Engineer: The target is a four helix bundle protein from candidate phyla bacteria: MLIKDFTDILAWQKAQSLAVSVITMLGKNDDITLKYEIIKAALSVPSAIAAGFERRSQGEFKEFLYLAKAKASEVRTLLLVAKDIQEIDQSTCDDLMSQVEDVSKLTYGFIKTFIDKDKKKKTTEAVA

The starting design is a 64-residue minibinder: NDDDDDNDATTAIIKRLIKQLRGIVEAILDDDDDDDDEEAEERWRKAMAILGIIERLDLILIKR

A model of the two together, with the target as the first chain:
């Protein structure tokens, strides 16, 4: 509940768990054509959240959170490809997809905290 | 509002609380008019504490 460091952020914790799950479930399987693309995208999610937090800037954090959400969508895309070409089974894909969805929703919840600033900014820039 | 289709008073209450808490975060961070690194860090910590509560409320909605 109390956030003192990026490791306290729930979205980060879920993103870290996703990355660990991807590496654990897929990392030793040499039959997965896109293995390293999936791992790289998965690692980028918690990395982006952590980097955004360390900027200590509301605007920059929002930008990094959008990046994290984009990388989560990349993981989702690559997992669906790996499943469609039958390199991972349905159970593995469903597990990882559920984790991707949680990360994406929590990250978006963080982003929405900063949406009011854009609305306030537009009001300020509108007609005097 | 499309949220009325769910007809879930608990979901509506949680969404309103999240919106109110986001307003408090905005106020804390807009009150940052100072270049003092210690004061800016304290405001950041306070805002992040409230964001932690928002995350927990968001998780409740996700699991519903």
């Amino acid at each position: 509940m109390l956030i003192k460091d990026f490791t306290d952020i729930l979205a980060w914790q879920k993103a870290q768990s996703l990355a660990v799950s991807v590496i654990t479930m897929l990392g030793k399987n040499d039959d997965i054509t896109l293995k390293y693309e999936i791992i790289k995208a998965a690692l980028s999610v918690p990395s982006a959240i952590a980097a955004g937090f360390e900027r200590r800037s509301q605007g920059e954090f929002k930008e990094f959170l959008y990046l994290a959400k984009a990388k989560a969508s990349e993981v989702r895309t690559l997992l669906l490809v790996a499943k469609d070409i039958q390199e991972i089974d349905q159970s593995t894909c469903d597990d990882l997809m559920s984790q991707v969805e949680d990360v994406s929703k929590l990250t978006y919840g963080f982003i929405k905290t900063f949406i009011d600033k854009d609305k306030k900014k537009k009001t300020t820039e509108a007609v005097a | 509002n499309d949220d009325d289709d769910d007809n879930d008073a608990t979901t509506a209450i949680i969404k309103r609380l999240i919106k109110q808490l986001r307003g408090i975060v905005e106020a804390i961070l807009d009150d940052d008019d100072d270049d003092d690194d210690e004061e800016a860090e304290e405001r950041w910590r306070k805002a992040m504490a409230i964001l932690g509560i928002i995350e927990r409320l968001d998780l409740i909605l996700i699991k519903r």

How does it sit?

Analyst: Every structure and outcome here is a computed prediction, not a laboratory measurement. The binder's second helix lays W44, M48 and L51 against a hydrophobic surface that includes target F53, F61, F110 and F114. Binder E55 hydrogen-bonds to the backbone of target L10 and A11, while R22, on the first helix, bonds to target G109 and T113.

Engineer: The first step is D30Q. Is it predicted to bind more strongly than the start, or more weakly?

Analyst: Neither; it comes out about the same. On the first helix, D30 forms a salt bridge with target K120, whereas glutamine finds no lasting partner. The bridge seems to matter little, and the starting design stays.

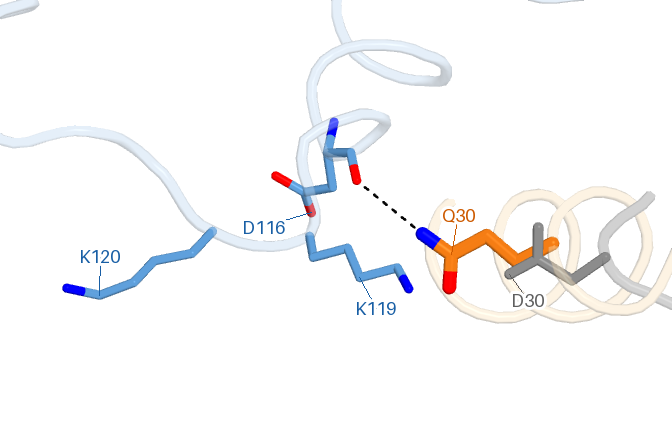
D30Q near target D116, K119 and K120, with the old side chain gray, the new one orange and target residues blue. Only one of the repeated predictions is pictured each time, with dashes for its possible hydrogen bonds; the text follows the consensus of the predictions, so the two can differ.

Engineer: Would I54T lose grip on the target?

Analyst: Yes, its predicted grip loosens, so I54 stays. This second-helix isoleucine only grazes target T113, and the variant cannot be placed reliably. That faint contact doesn't explain the loss, though threonine may support the helix less well.

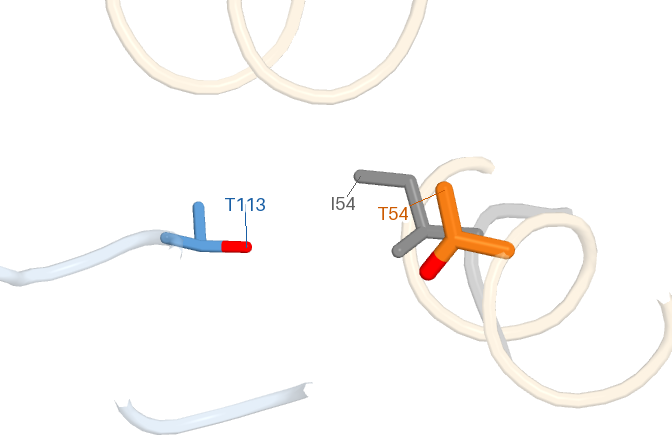
I54T beside target T113.

Engineer: Does L59W give the target a stronger partner?

Analyst: Yes, a stronger one is predicted, and it becomes the best design so far. Leucine, on the second helix, rests against target L10. Tryptophan keeps that contact and also reaches target K14, D102 and L106, so its broad ring probably covers surface that leucine leaves open.

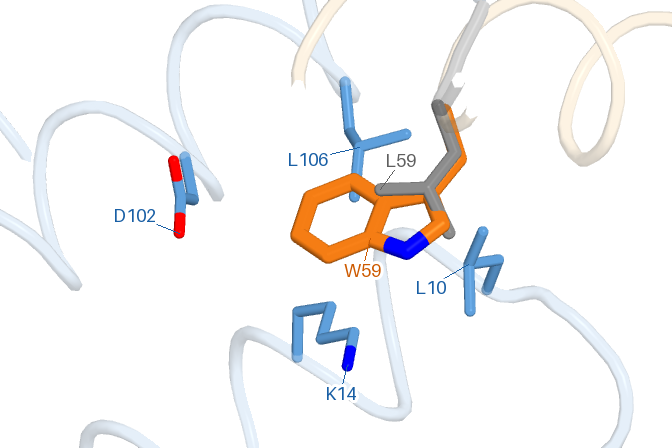
L59W among target L10, K14, D102 and L106.

Engineer: Which describes A49T, stronger or weaker than the best design so far?

Analyst: Stronger, by prediction, and it is kept. The second-helix alanine merely brushes target M1, L2 and I3. Threonine packs against L2 and hydrogen-bonds to the backbone of I3. Having both a methyl and a hydroxyl group plausibly suits this loop at the target's N terminus.

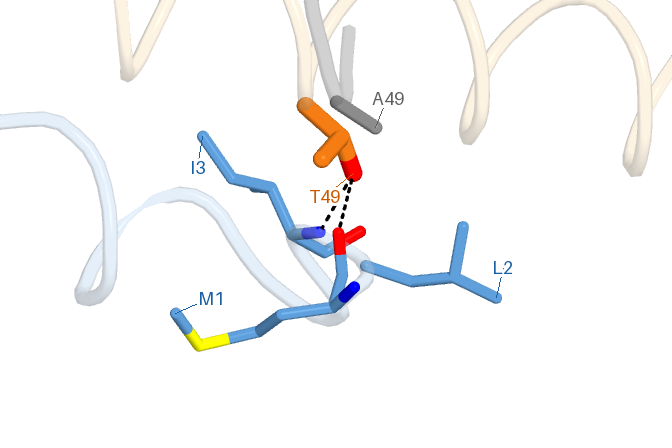
A49T beside target M1, L2 and I3.

Engineer: Would L51A loosen the binder's hold?

Analyst: No, the modelled hold tightens, and A51 is carried forward. Leucine, in the middle of the second helix, touches target F110, T113 and F114; alanine retains only F110. Lost contacts don't explain a gain, but a smaller side chain may let the helix settle more comfortably.

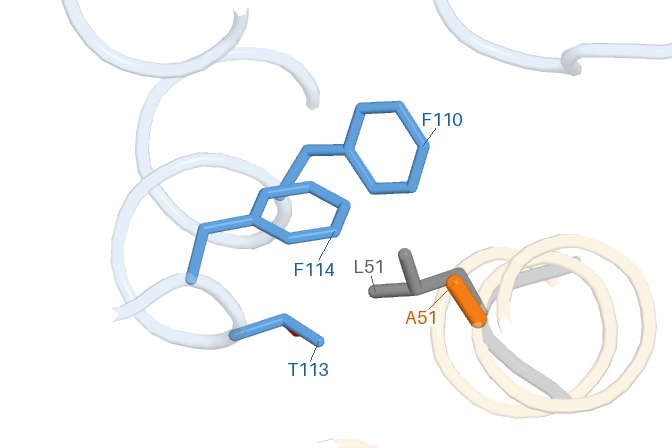
L51A facing target F110, T113 and F114.

Engineer: Do E26Q, I54Y and E55R together make a stronger partner?

Analyst: No, a far weaker one is predicted, and none is kept. Beforehand, binder E26 lies against target I115, I54 skims target T113, and E55 bonds to the backbone of target L10 and A11. Afterwards there is no dependable placement. Arginine cannot accept backbone hydrogen bonds as glutamate does, which makes E55R a suspect, but any of the changes could be responsible.

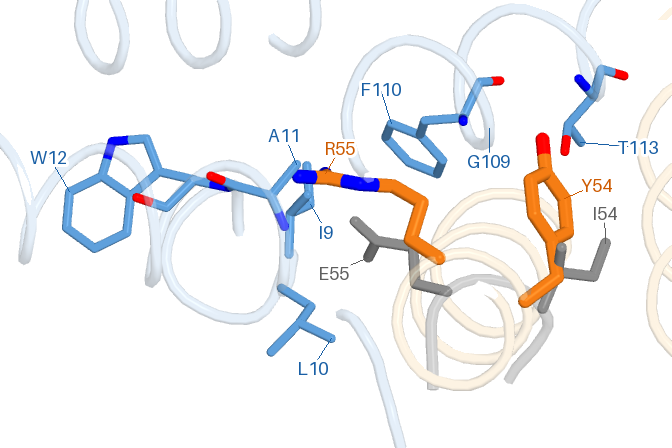
E55R and I54Y laid onto the earlier design's pose, with target residues including L10, A11, F110 and T113.

Engineer: Is R45K a stronger binder or a weaker one?

Analyst: Neither; computed binding is equivalent, so R45 stays. The second-helix arginine just reaches target I3, and lysine lightly touches I3 and K4. Both are long and positive, and apparently interchangeable here.

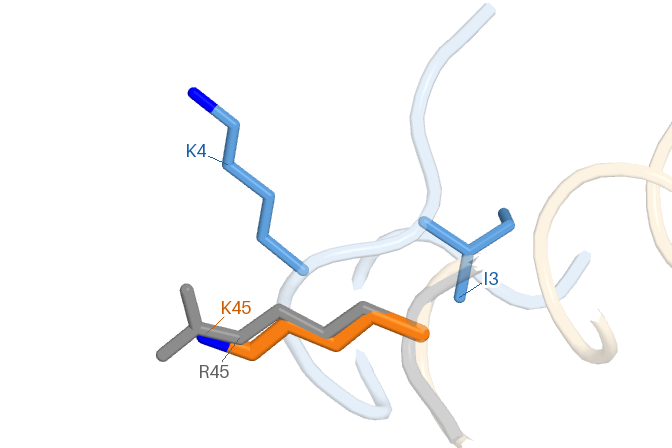
R45K near target I3 and K4.

Engineer: Would combining E41A, M48F and E55P cost grip?

Analyst: Yes, the predicted grip loosens greatly, and all are dropped. On the second helix, E41 pairs with target R56, M48 nestles among target I3, F53, F61 and F114, and E55 holds the target backbone. The variant's position is too uncertain to read contacts from. Alanine removes a charge, phenylalanine may crowd the pocket, and proline removes the carboxylate and may distort the helix. Their effects can't be separated.

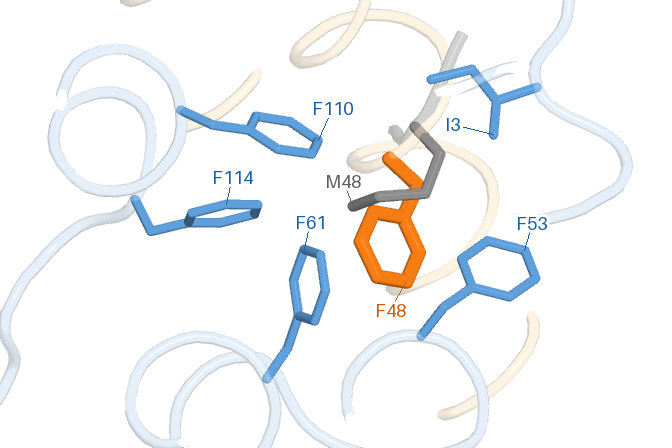
M48F among target I3, F53, F61, F110 and F114.

Engineer: Does D33E offer the target a stronger partner?

Analyst: No, an equivalent one is expected, and it isn't adopted at this step. Neither acid makes lasting contact with the target from this binder loop, so the extra length probably has nothing to act on.

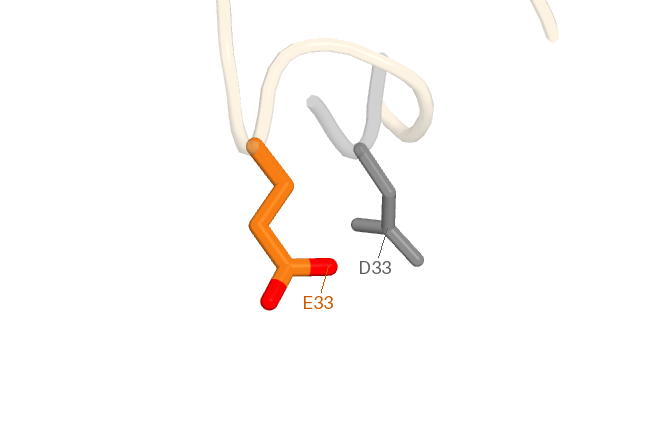
D33E, with no target residue close enough to draw.

Engineer: Is L29F stronger or weaker?

Analyst: Neither, as predicted binding stays level, and L29 remains. The first-helix leucine meets target Q58 and F114, while phenylalanine meets only Q58. The larger ring seems to add nothing useful.

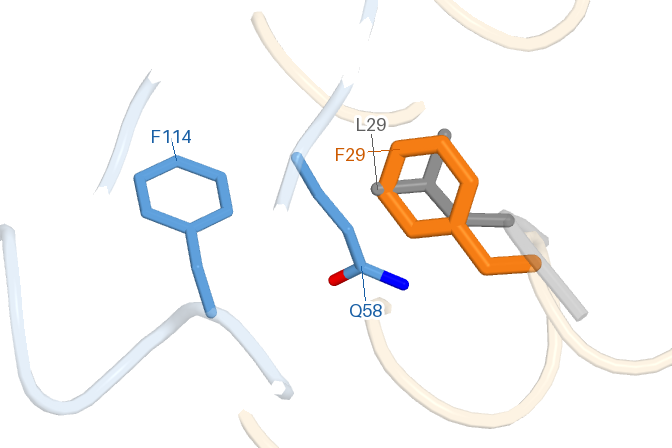
L29F near target Q58 and F114.

Engineer: Would E26D, D33E and D58L together lose grip?

Analyst: No, the computed grip tightens, and all enter the best design so far. Binder position 26 still touches target I115, and 33 still has no steady partner. On the second helix, D58 hardly reaches target K105 and G109, whereas leucine packs against L106 and G109. Elsewhere, binder R22 is no longer near the like charge of target K112, and binder R56 loses a hydrogen bond to the backbone of target D8. A nonpolar side chain on a nonpolar patch is a plausible cause, but D58L is never tried alone.

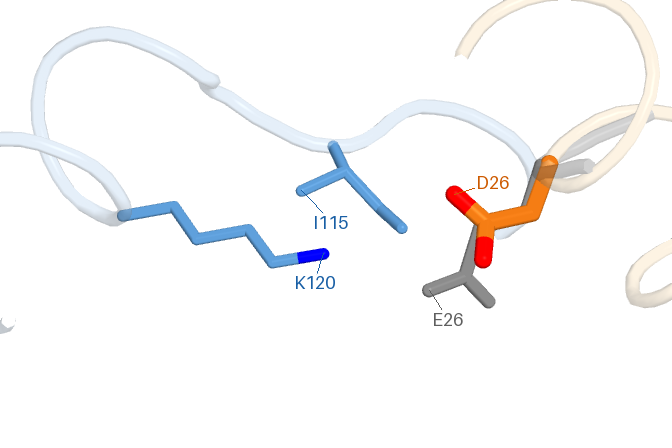
E26D near target I115 and K120.

Engineer: Do K15R, E41D and L58V make a stronger partner?

Analyst: No, a weaker one is predicted, so they are set aside. Binder position 15 has no steady contact either way, and D41 keeps the salt bridge to target R56. Valine only grazes target L106 and G109, where leucine packs. Its shorter reach may be the cost, though the other changes could contribute.

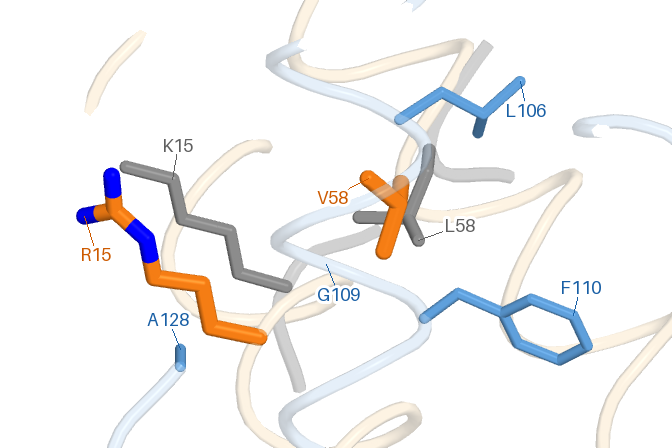
L58V and K15R, with target L106, G109, F110 and A128.

Engineer: On the present design, is R45K stronger or weaker?

Analyst: Again neither, in the prediction, and R45 stays. Arginine brushes target I3 and K4, while lysine settles against K4, apparently without benefit.

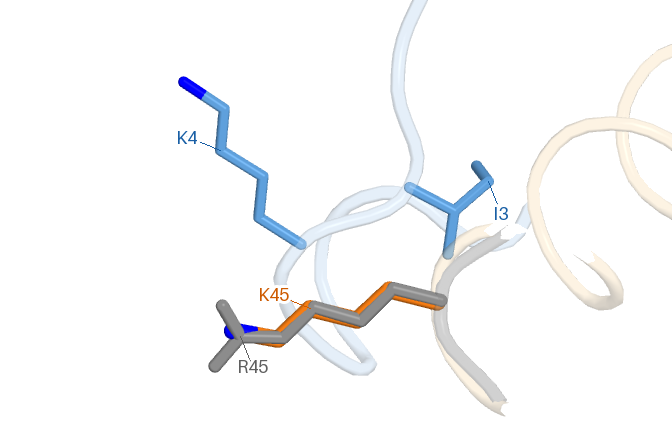
R45K beside target I3 and K4.

Engineer: Would L29Y, M48L and L58Y loosen the hold?

Analyst: Yes, the modelled hold is far looser, and none is retained. Binder Y29 still meets target Q58. L48 keeps target I3 and F53 but loses F61 and F114, and Y58 trades target L106 for K105. Binder R22 and T49 lose their hydrogen bonds to target T113 and I3 respectively, and R22 again approaches target K112. Binder I54 gains packing on target T113 and binder R56 regains its bond to target D8. Poorer hydrophobic fit may shift the interface, but no single change can be blamed.

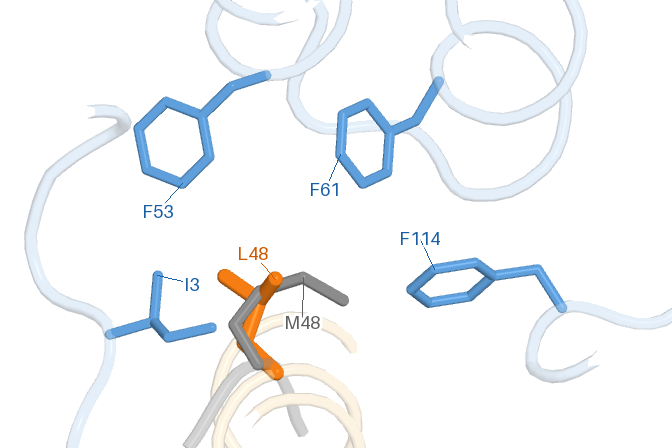
M48L among target I3, F53, F61 and F114.

Engineer: Does D3P give the target a stronger partner?

Analyst: No, an equivalent one is predicted, so D3 stays. Neither residue engages the target, and this near the start of the first helix, proline probably disturbs little.

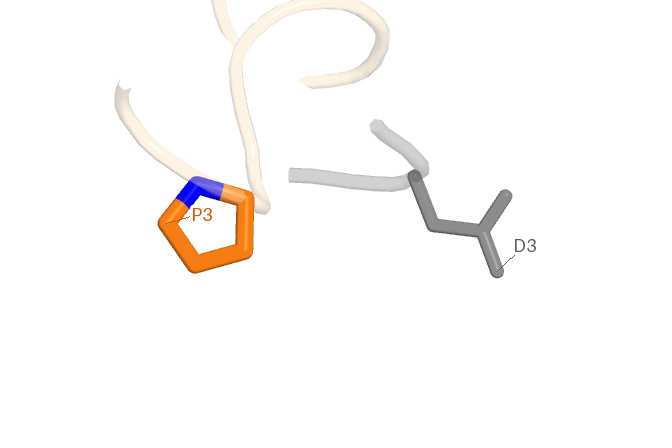
D3P, with the old binder laid onto the new pose and no target residue close enough to draw.

Engineer: Is D32W stronger or weaker?

Analyst: Neither; expected binding is about the same, and D32 stays. From the binder's loop, aspartate skims target K117, while tryptophan leans on K121. Contact with such a flexible side chain may be worth little.

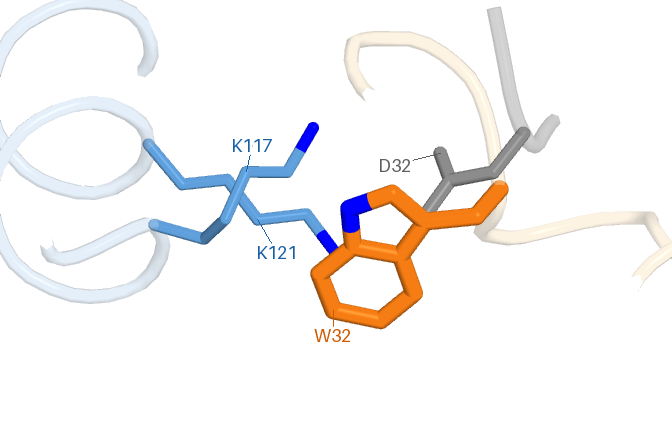
D32W near target K117 and K121.

Engineer: Which design is best overall?

Analyst: The one carrying E26D, D33E, A49T, L51A, D58L and L59W. It is predicted to bind far better than the start, with a confidently modelled interface: NDDDDDNDATTAIIKRLIKQLRGIVDAILDDDEDDDDEEAEERWRKAMTIAGIIERLLWILIKR

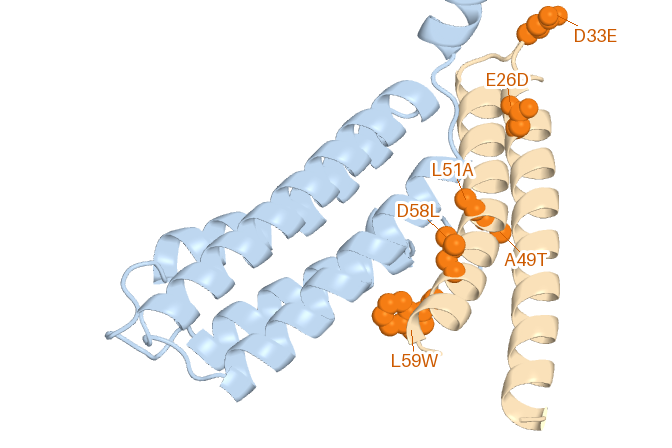
The final complex, with the target pale blue, the binder pale orange and side chains that differ from the start as orange spheres.

Engineer: What does this target want from a binder?

Analyst: The predictions favor a second helix with well-sized side chains. Single changes support tryptophan at 59 by target L10 and K14, threonine at 49 by the target's N terminus, alanine at 51 against target F110, and isoleucine over threonine at 54. Grouped changes suggest, less firmly, flexible methionine at 48, backbone-binding glutamate at 55 and leucine at 58. Binder W44 packs against the target's aromatic surface and R22 supplies hydrogen bonds, though neither is varied.

The predictions disfavor the combinations that replace binder M48, E55 or L58, and show little to gain from the single changes tried at 3, 29, 30, 32, 33 and 45.